# Editing a nanobody against ribosomal protein uS8

The target was small ribosomal subunit protein uS8 from Lactococcus lactis subsp. cremoris.

Target sequence: MVMTDPIADFLTRIRNGNMRKFDVVEAPASKIKRQIAEILKAEGYVKDVEYVEDNKQGVIRVFLKYGKNGEKVITNLKRISKPGLRVYVKSDDVPKVLNGLGTAIISTSTGVVTDKVARQTNVGGEVIAYIW

Starting nanobody, numbered sequentially along the chain: EVQLVESGGGLVKPGGSLRLSCAASGFTVSDHLMAWFRQAPGKEREFVSAISNSVRTGYADSVKGRFTISRDNAKNSLYLQMNSLRAEDTAVYYCAAEDEDDEVTNGEIQFAYWGQGTLVTVSS

Co-folded model of the target and the binder:
Amino acid sequence: MVMTDPIADFLTRIRNGNMRKFDVVEAPASKIKRQIAEILKAEGYVKDVEYVEDNKQGVIRVFLKYGKNGEKVITNLKRISKPGLRVYVKSDDVPKVLNGLGTAIISTSTGVVTDKVARQTNVGGEVIAYIW
Amino acid sequence: EVQLVESGGGLVKPGGSLRLSCAASGFTVSDHLMAWFRQAPGKEREFVSAISNSVRTGYADSVKGRFTISRDNAKNSLYLQMNSLRAEDTAVYYCAAEDEDDEVTNGEIQFAYWGQGTLVTVSS
């Protein structure tokens, strides 16, 4: 079976694991998935990320984060730009998710960044996902 | 059945304070993104504030520093403390809850559940 949206697959694994309150989720590694995972860690949505060599493309492990009462730290993850309907924004139109409560992940010519970084560096790009 | 019921609205002088409450039933507020919106007469409904299940918060620029969103998980309730009220804060205030449906319309998060609203009037 051919994977038509590997980014959506990655985000879905995280969302499903989060809903089921798993400690860790795994996905096949790629450069863009690594960049997304680092954003999730840096923004405090996940506890940690780990890259495991497997003599192929590697595996990303994402260690999910919960509050002391079991609250999900990630409320939701939404895929925005899709292979069938791409979403691009200019630097002036970079979205704010709930006035900064959440994060937009933007793929730019210089890499994958948050909406905050995209505004600070005055770049636009493809809106990959919203996280909140 | 999900229900959201707002209370605490009323008439207040400029500079005054009010505390709005939203009692939720049929779901747990700590598991959902909760928000306040408002609609002034003749205007479109606008975002006021939101709080996530991990207690991250967001505020519209017009209310930042004056309004505080909070929740009480034991009472399954959402609150909006409104201080330093101005005439332009006059509106019907709505409590809203995000559904975990995966739809985002026009780049905006959809809120599936809404209360009936509580009127806040700020007048001399």

Every structure here was predicted, and every verdict on binding was computed from those structures rather than measured.

## CDR2 and the target surface around T75

The binder carrying N53W/E98Q was predicted to underperform the starting design. The binder's N53 had hydrogen-bonded to the target's T75 and K72 backbone, while its E98 bonded to target N76 and rested against W132. The mutant could not be placed reliably. Tryptophan may have been too bulky for the asparagine's polar site, although either edit could have been responsible.

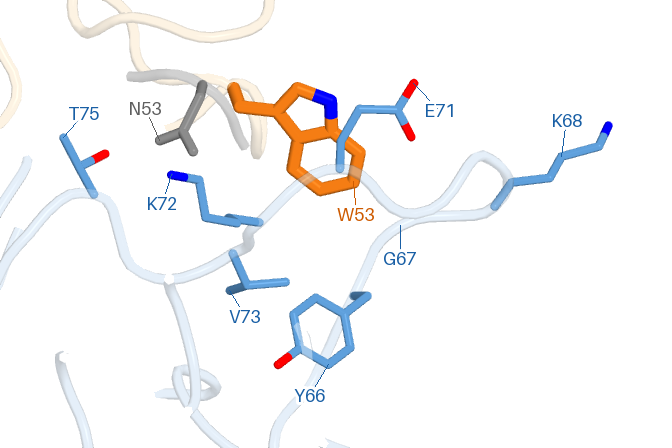
N53W near target E71, K72 and T75, with the old side chain gray, the new one orange and target residues blue. In every panel, a dashed line is a polar contact in that particular model; the text follows the consensus of the predictions, so the two can differ.

In terms of predicted binding, S52Y/S54I was a large step backward from the starting design. Binder S52 had grazed target T75 and L101, and binder S54 had hydrogen-bonded to the target's V73 backbone. Again no trustworthy pose emerged, perhaps because this part of CDR2 lay too close to the target to fit both larger side chains.

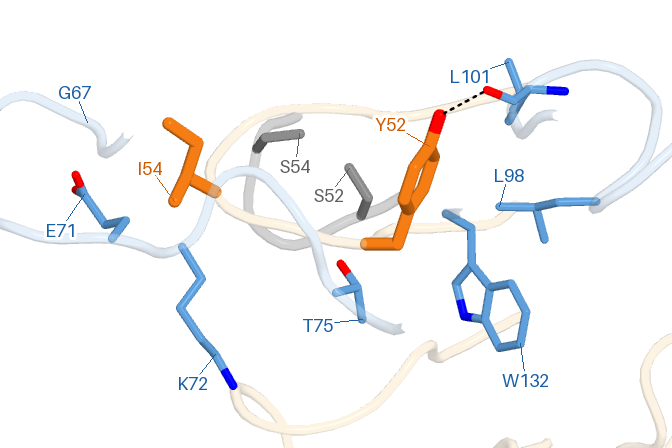
S52Y/S54I near target K72, T75, L101 and W132.

## CDR3 beside the target's N76, K78 and Y130

Set against the starting design, T57L/G107I was expected to bind about equally well, and it was not kept. Binder position 57 stayed at the fringe of target L101. Binder I107 preserved the glycine's backbone hydrogen bond to target Y130 and added packing against P95 and Y130. Lost packing elsewhere, on target K78 and L98, may have offset the gain.

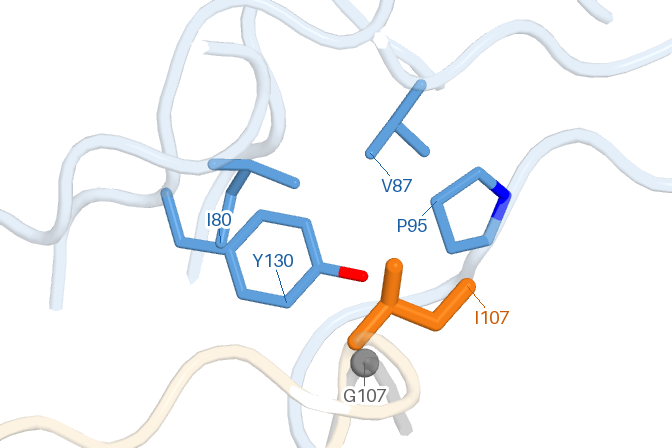
G107I among target I80, V87, P95 and Y130.

The E98T/D102G mutant far outperformed the starting design in predicted binding and became the best design so far. Binder T98 gave up the glutamate's contacts with target N76 and W132. Binder G102 lost the aspartate's salt bridge to target R15 and its backbone bond to K78, while the neighboring binder D101 gained a backbone bond to target N76. Contacts alone hardly explain so large a gain. Glycine may have let the loop settle, or removing two charges may have eased repulsion within this very acidic CDR3.

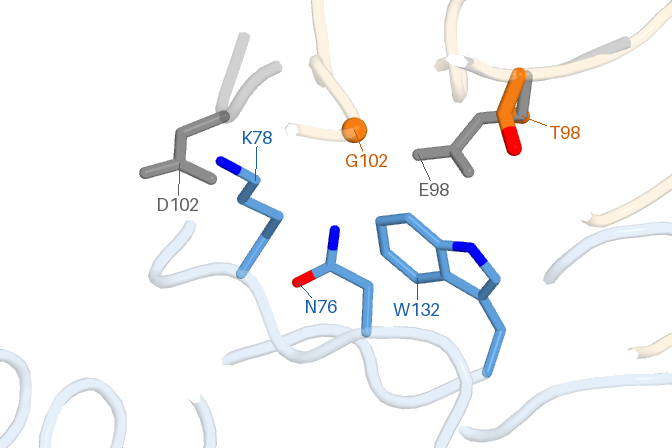
E98T/D102G near target N76, K78 and W132, with the old binder laid onto the new pose.

For modelled binding, S52A/G102D was a step back from that new best. Binder A52 only brushed target L101, where serine had packed. The restored D102 regained its backbone bond to target K78 but not its salt bridge, and binder N53 lost its hold on target T75. This fitted a preference for glycine at 102, without separating the two edits.

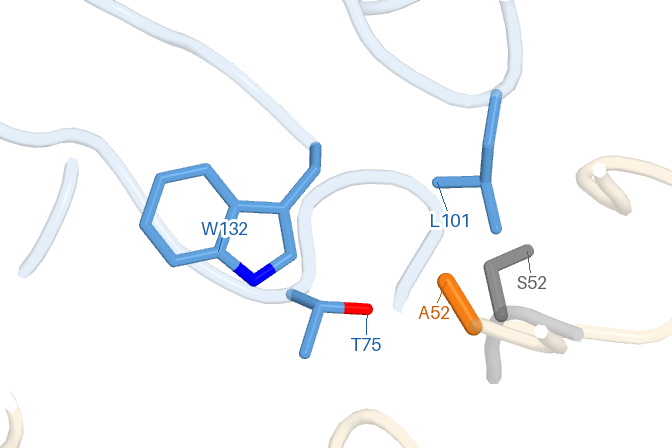
S52A beside target T75, L101 and W132.

## CDR1, CDR2 and the target's L98 and L101

Compared with the best design so far, S52A/N53S was predicted to bind tighter, and both edits were carried forward. This time binder A52 packed against target L101, a natural partner for a methyl group. Binder S53 let go of target T75, while the binder's R71 gained a salt bridge to target E71 and its Y59 a backbone bond to target N99. S52A had now appeared in both a loss and a gain, suggesting that the accompanying edit mattered.

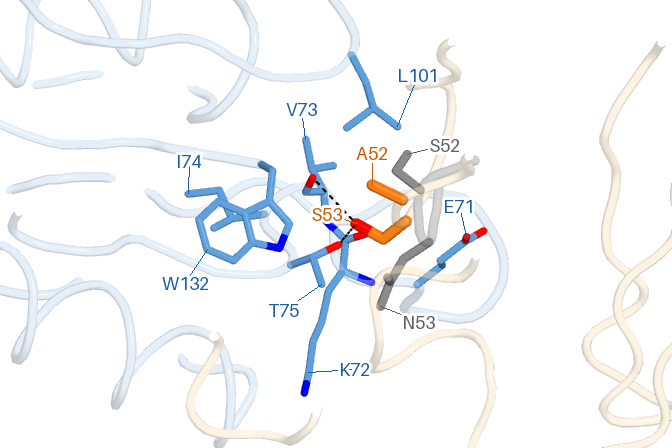
S52A/N53S near target E71, K72, T75 and L101.

The binder carrying L33Y/A50L fell short of the updated best design in predicted binding. Binder L33 had nestled against target L98, L101 and W132. Tyrosine kept those partners and added a bond to the L101 backbone, and binder L50 packed where alanine had scarcely reached. However, binder F47 lost target L98, and binder R56 lost its hydrogen bonds to target E43 and Y45. The extra bulk may have displaced useful neighbors.

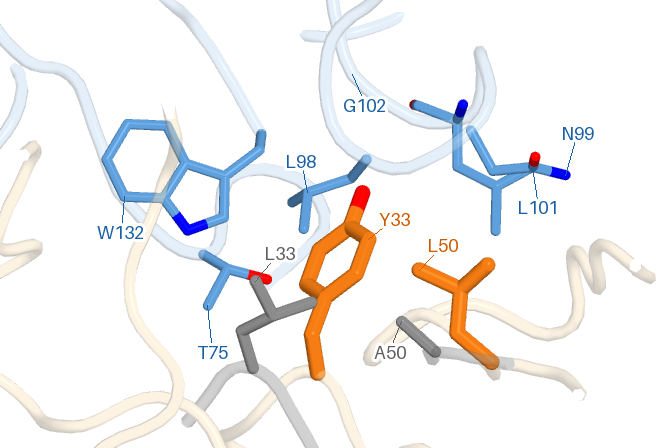
L33Y/A50L against target L98, N99, L101 and W132.

In computed binding, A52S/T57G was a step backward from the best design so far. Serine at binder position 52 only skimmed target L101, where alanine had packed, and G57 remained as peripheral as the threonine. The binder's L33 and F47 also lost packing on target L101 and L98, respectively. A more polar residue at 52 or a floppier backbone at 57 could have loosened this hydrophobic patch.

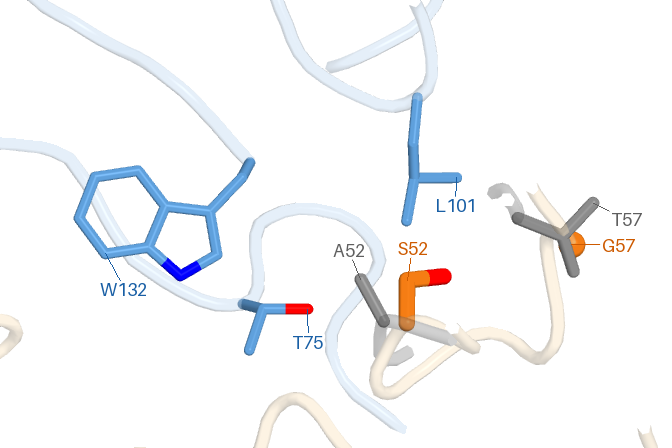
A52S/T57G with target T75, L101 and W132.

## The loops facing the target's Y45, K72 and Y130

Next to the best design so far, T57M/V104M was predicted to bind far more weakly. Binder M57 made no more contact than threonine had. Binder V104 had fitted among target K78, I80, Y130 and W132, but methionine retained only the aromatic partners, and binder G107 lost its backbone bond to Y130. A compact, branched side chain probably suited this site better than a long, flexible one.

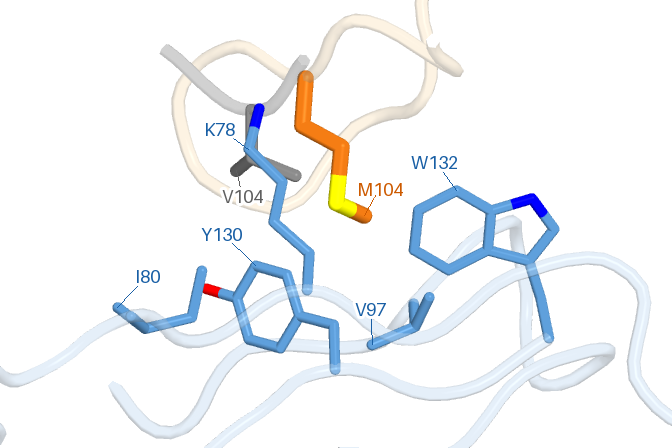
V104M among target K78, I80, Y130 and W132.

The S54G/E100P mutant roughly matched the best design so far in predicted binding and was not adopted. Binder G54 traded a backbone bond to target E71 for one to K72. Binder P100 lost the backbone bond to target N76, and the salt bridge to target E71 also disappeared, but binder D31 gained a backbone bond to target K72. These exchanges seem to have balanced out.

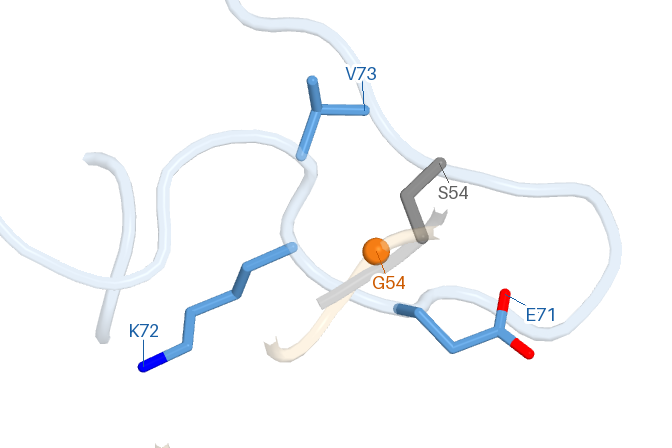
S54G beside target E71, K72 and V73.

In terms of predicted binding, S53L/R56F was a large step down from the best design so far. Binder R56 had packed against target Y45 and hydrogen-bonded to both Y45 and the E43 backbone. Phenylalanine, whose ring cannot donate such bonds, merely grazed target L101. Binder L53 gained packing on target K72 and T75, but the salt bridge to E71 was lost. Removing the arginine was a plausible cause, though not an isolated one.

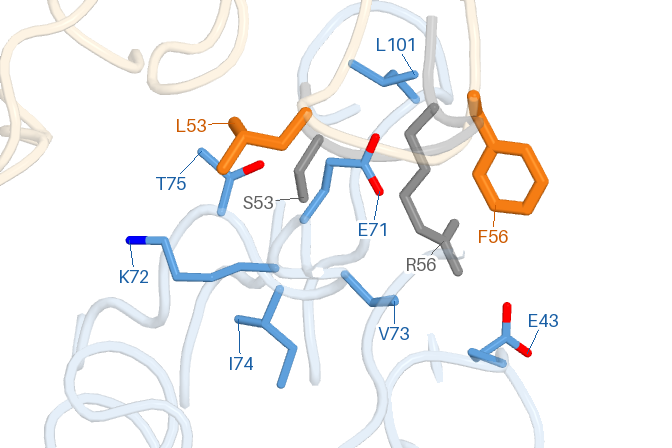
S53L/R56F near target E43, K72, T75 and L101.

Against the best design so far, T105I/G107L was expected to bind tighter, and it took over as the best. Binder L107 kept the backbone bond to target Y130 and laid its hydrophobic side chain against V127 and Y130. Neither threonine nor isoleucine at binder position 105 made lasting contact. The leucine offered the more visible explanation, but I105 could have influenced the loop's shape.

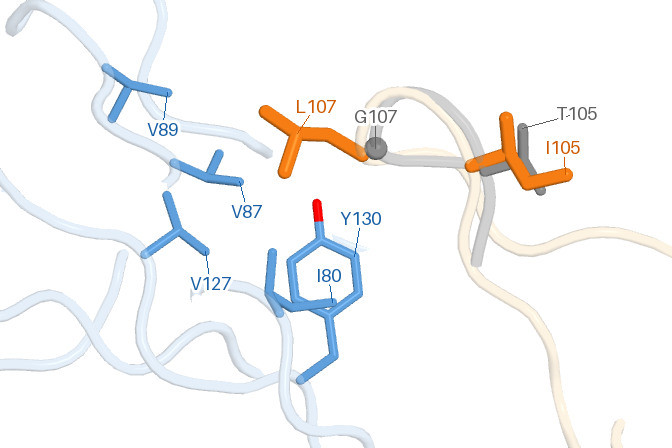
T105I/G107L near target I80, V127 and Y130.

## The binder's L33, R56 and CDR3

With L33W/G102E, the binder was predicted to perform far below that new best. Its L33 had packed against target L98, L101 and W132, while its G102 lay lightly against target N76, K78 and W132. The mutant had no dependable pose. Tryptophan may have crowded the hydrophobic patch, and glutamate returned bulk and negative charge to the loop.

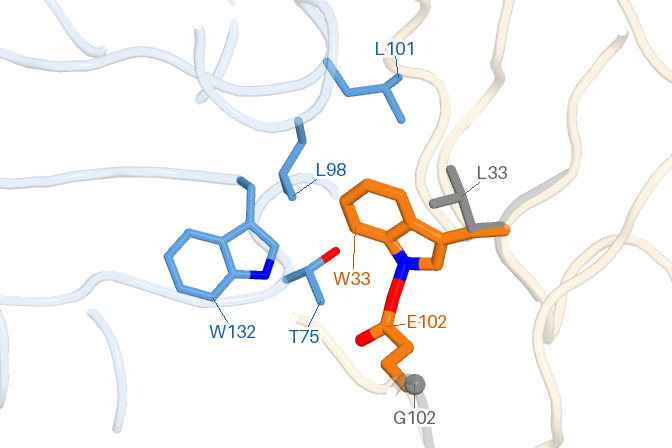
L33W/G102E with target T75, L98, L101 and W132, the old binder laid onto the new pose.

For modelled binding, L33F/V104F was a major step backward from the best design so far. Binder F33 reached target T75 but lost L101, and binder F104 lost target I80. The binder's Y59 and D101 also gave up backbone bonds to target N99 and K78, respectively. Both replacements were hydrophobic, so shape was the likelier problem, with flat rings fitting poorly where branched side chains had sat.

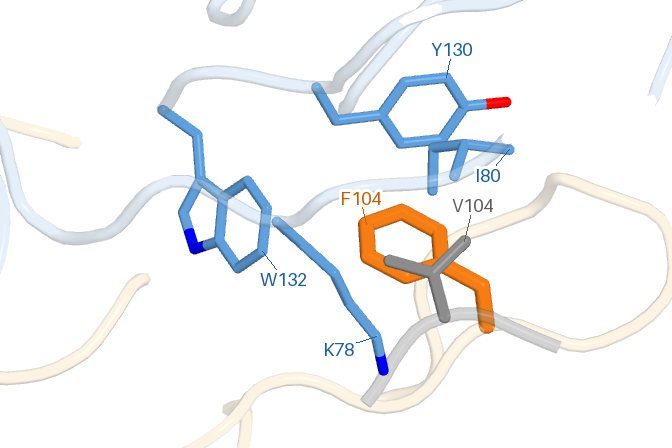
V104F among target K78, I80, Y130 and W132.

Side by side, S54G/L107G and the best design so far were predicted to bind about the same, so the best stayed unchanged. Binder G107 lost the leucine's packing but kept the backbone bond to target Y130, while binder G54 again bonded to the target's K72 backbone. Either the CDR2 gains compensated, or side-chain packing at 107 mattered little, as the even result with T57L/G107I also hinted.

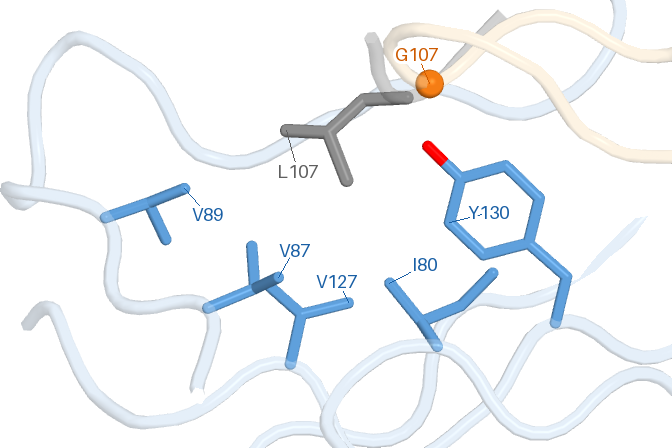
L107G near target I80, V127 and Y130.

The binder carrying R56V/G102L fell far behind the best design so far in predicted binding. Binder R56 had packed against target Y45, and binder G102 had sat near target N76 and K78. No reliable pose was found, so the new contacts were unknown. Valine's short reach and leucine's bulk were both plausible causes, in line with earlier losses involving these positions.

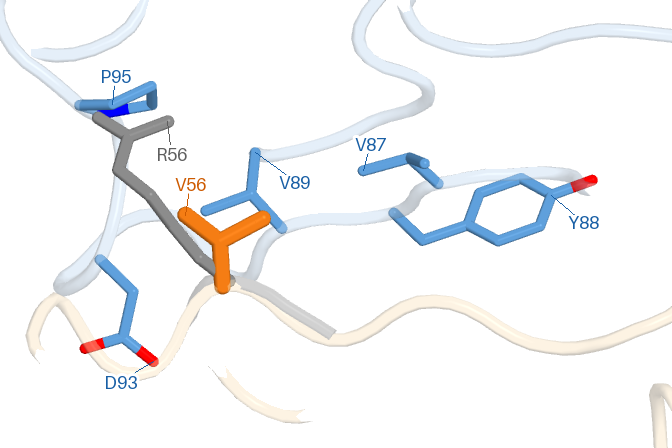
R56V with target V87, Y88, V89 and P95, the old binder laid onto the new pose.

## The whole interface

The overall best design carried S52A/N53S/E98T/D102G/T105I/G107L. It had a confidently modelled interface and was predicted to bind far better than the starting nanobody.

Final sequence: EVQLVESGGGLVKPGGSLRLSCAASGFTVSDHLMAWFRQAPGKEREFVSAIASSVRTGYADSVKGRFTISRDNAKNSLYLQMNSLRAEDTAVYYCAATDEDGEVINLEIQFAYWGQGTLVTVSS

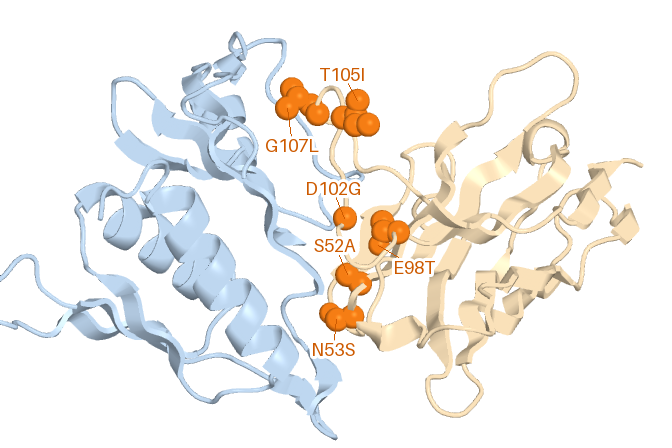
The final complex, with the target pale blue, the binder pale orange and side chains that differ from the start as orange spheres.

The predictions favor a binder that covers the target's hydrophobic L98, L101, Y130 and W132 with mostly aliphatic side chains. On the binder, that means leucine at 33, a small alanine at 52, valine at 104 and isoleucine at 109, supported by framework F47. Binder position 107 is more permissive, since glycine, isoleucine and leucine all kept its backbone bond to target Y130.

Around that core, they favor binder R56 against target Y45, a small serine at 53, and a less acidic CDR3 with T98 and G102, whose backbone bonds to target N76 and K78 through positions 100 and 101. Salt bridges from binder D31 and R71 to target K72 and E71 complete the modelled interface, though neither binder residue was edited.

Because edits came in pairs, these individual preferences remain inferences. The predictions argue against aromatic rings at binder position 33, larger side chains at 104, heavy bulk at 52 and 53, hydrophobic replacements for R56, and giving up glycine at 102.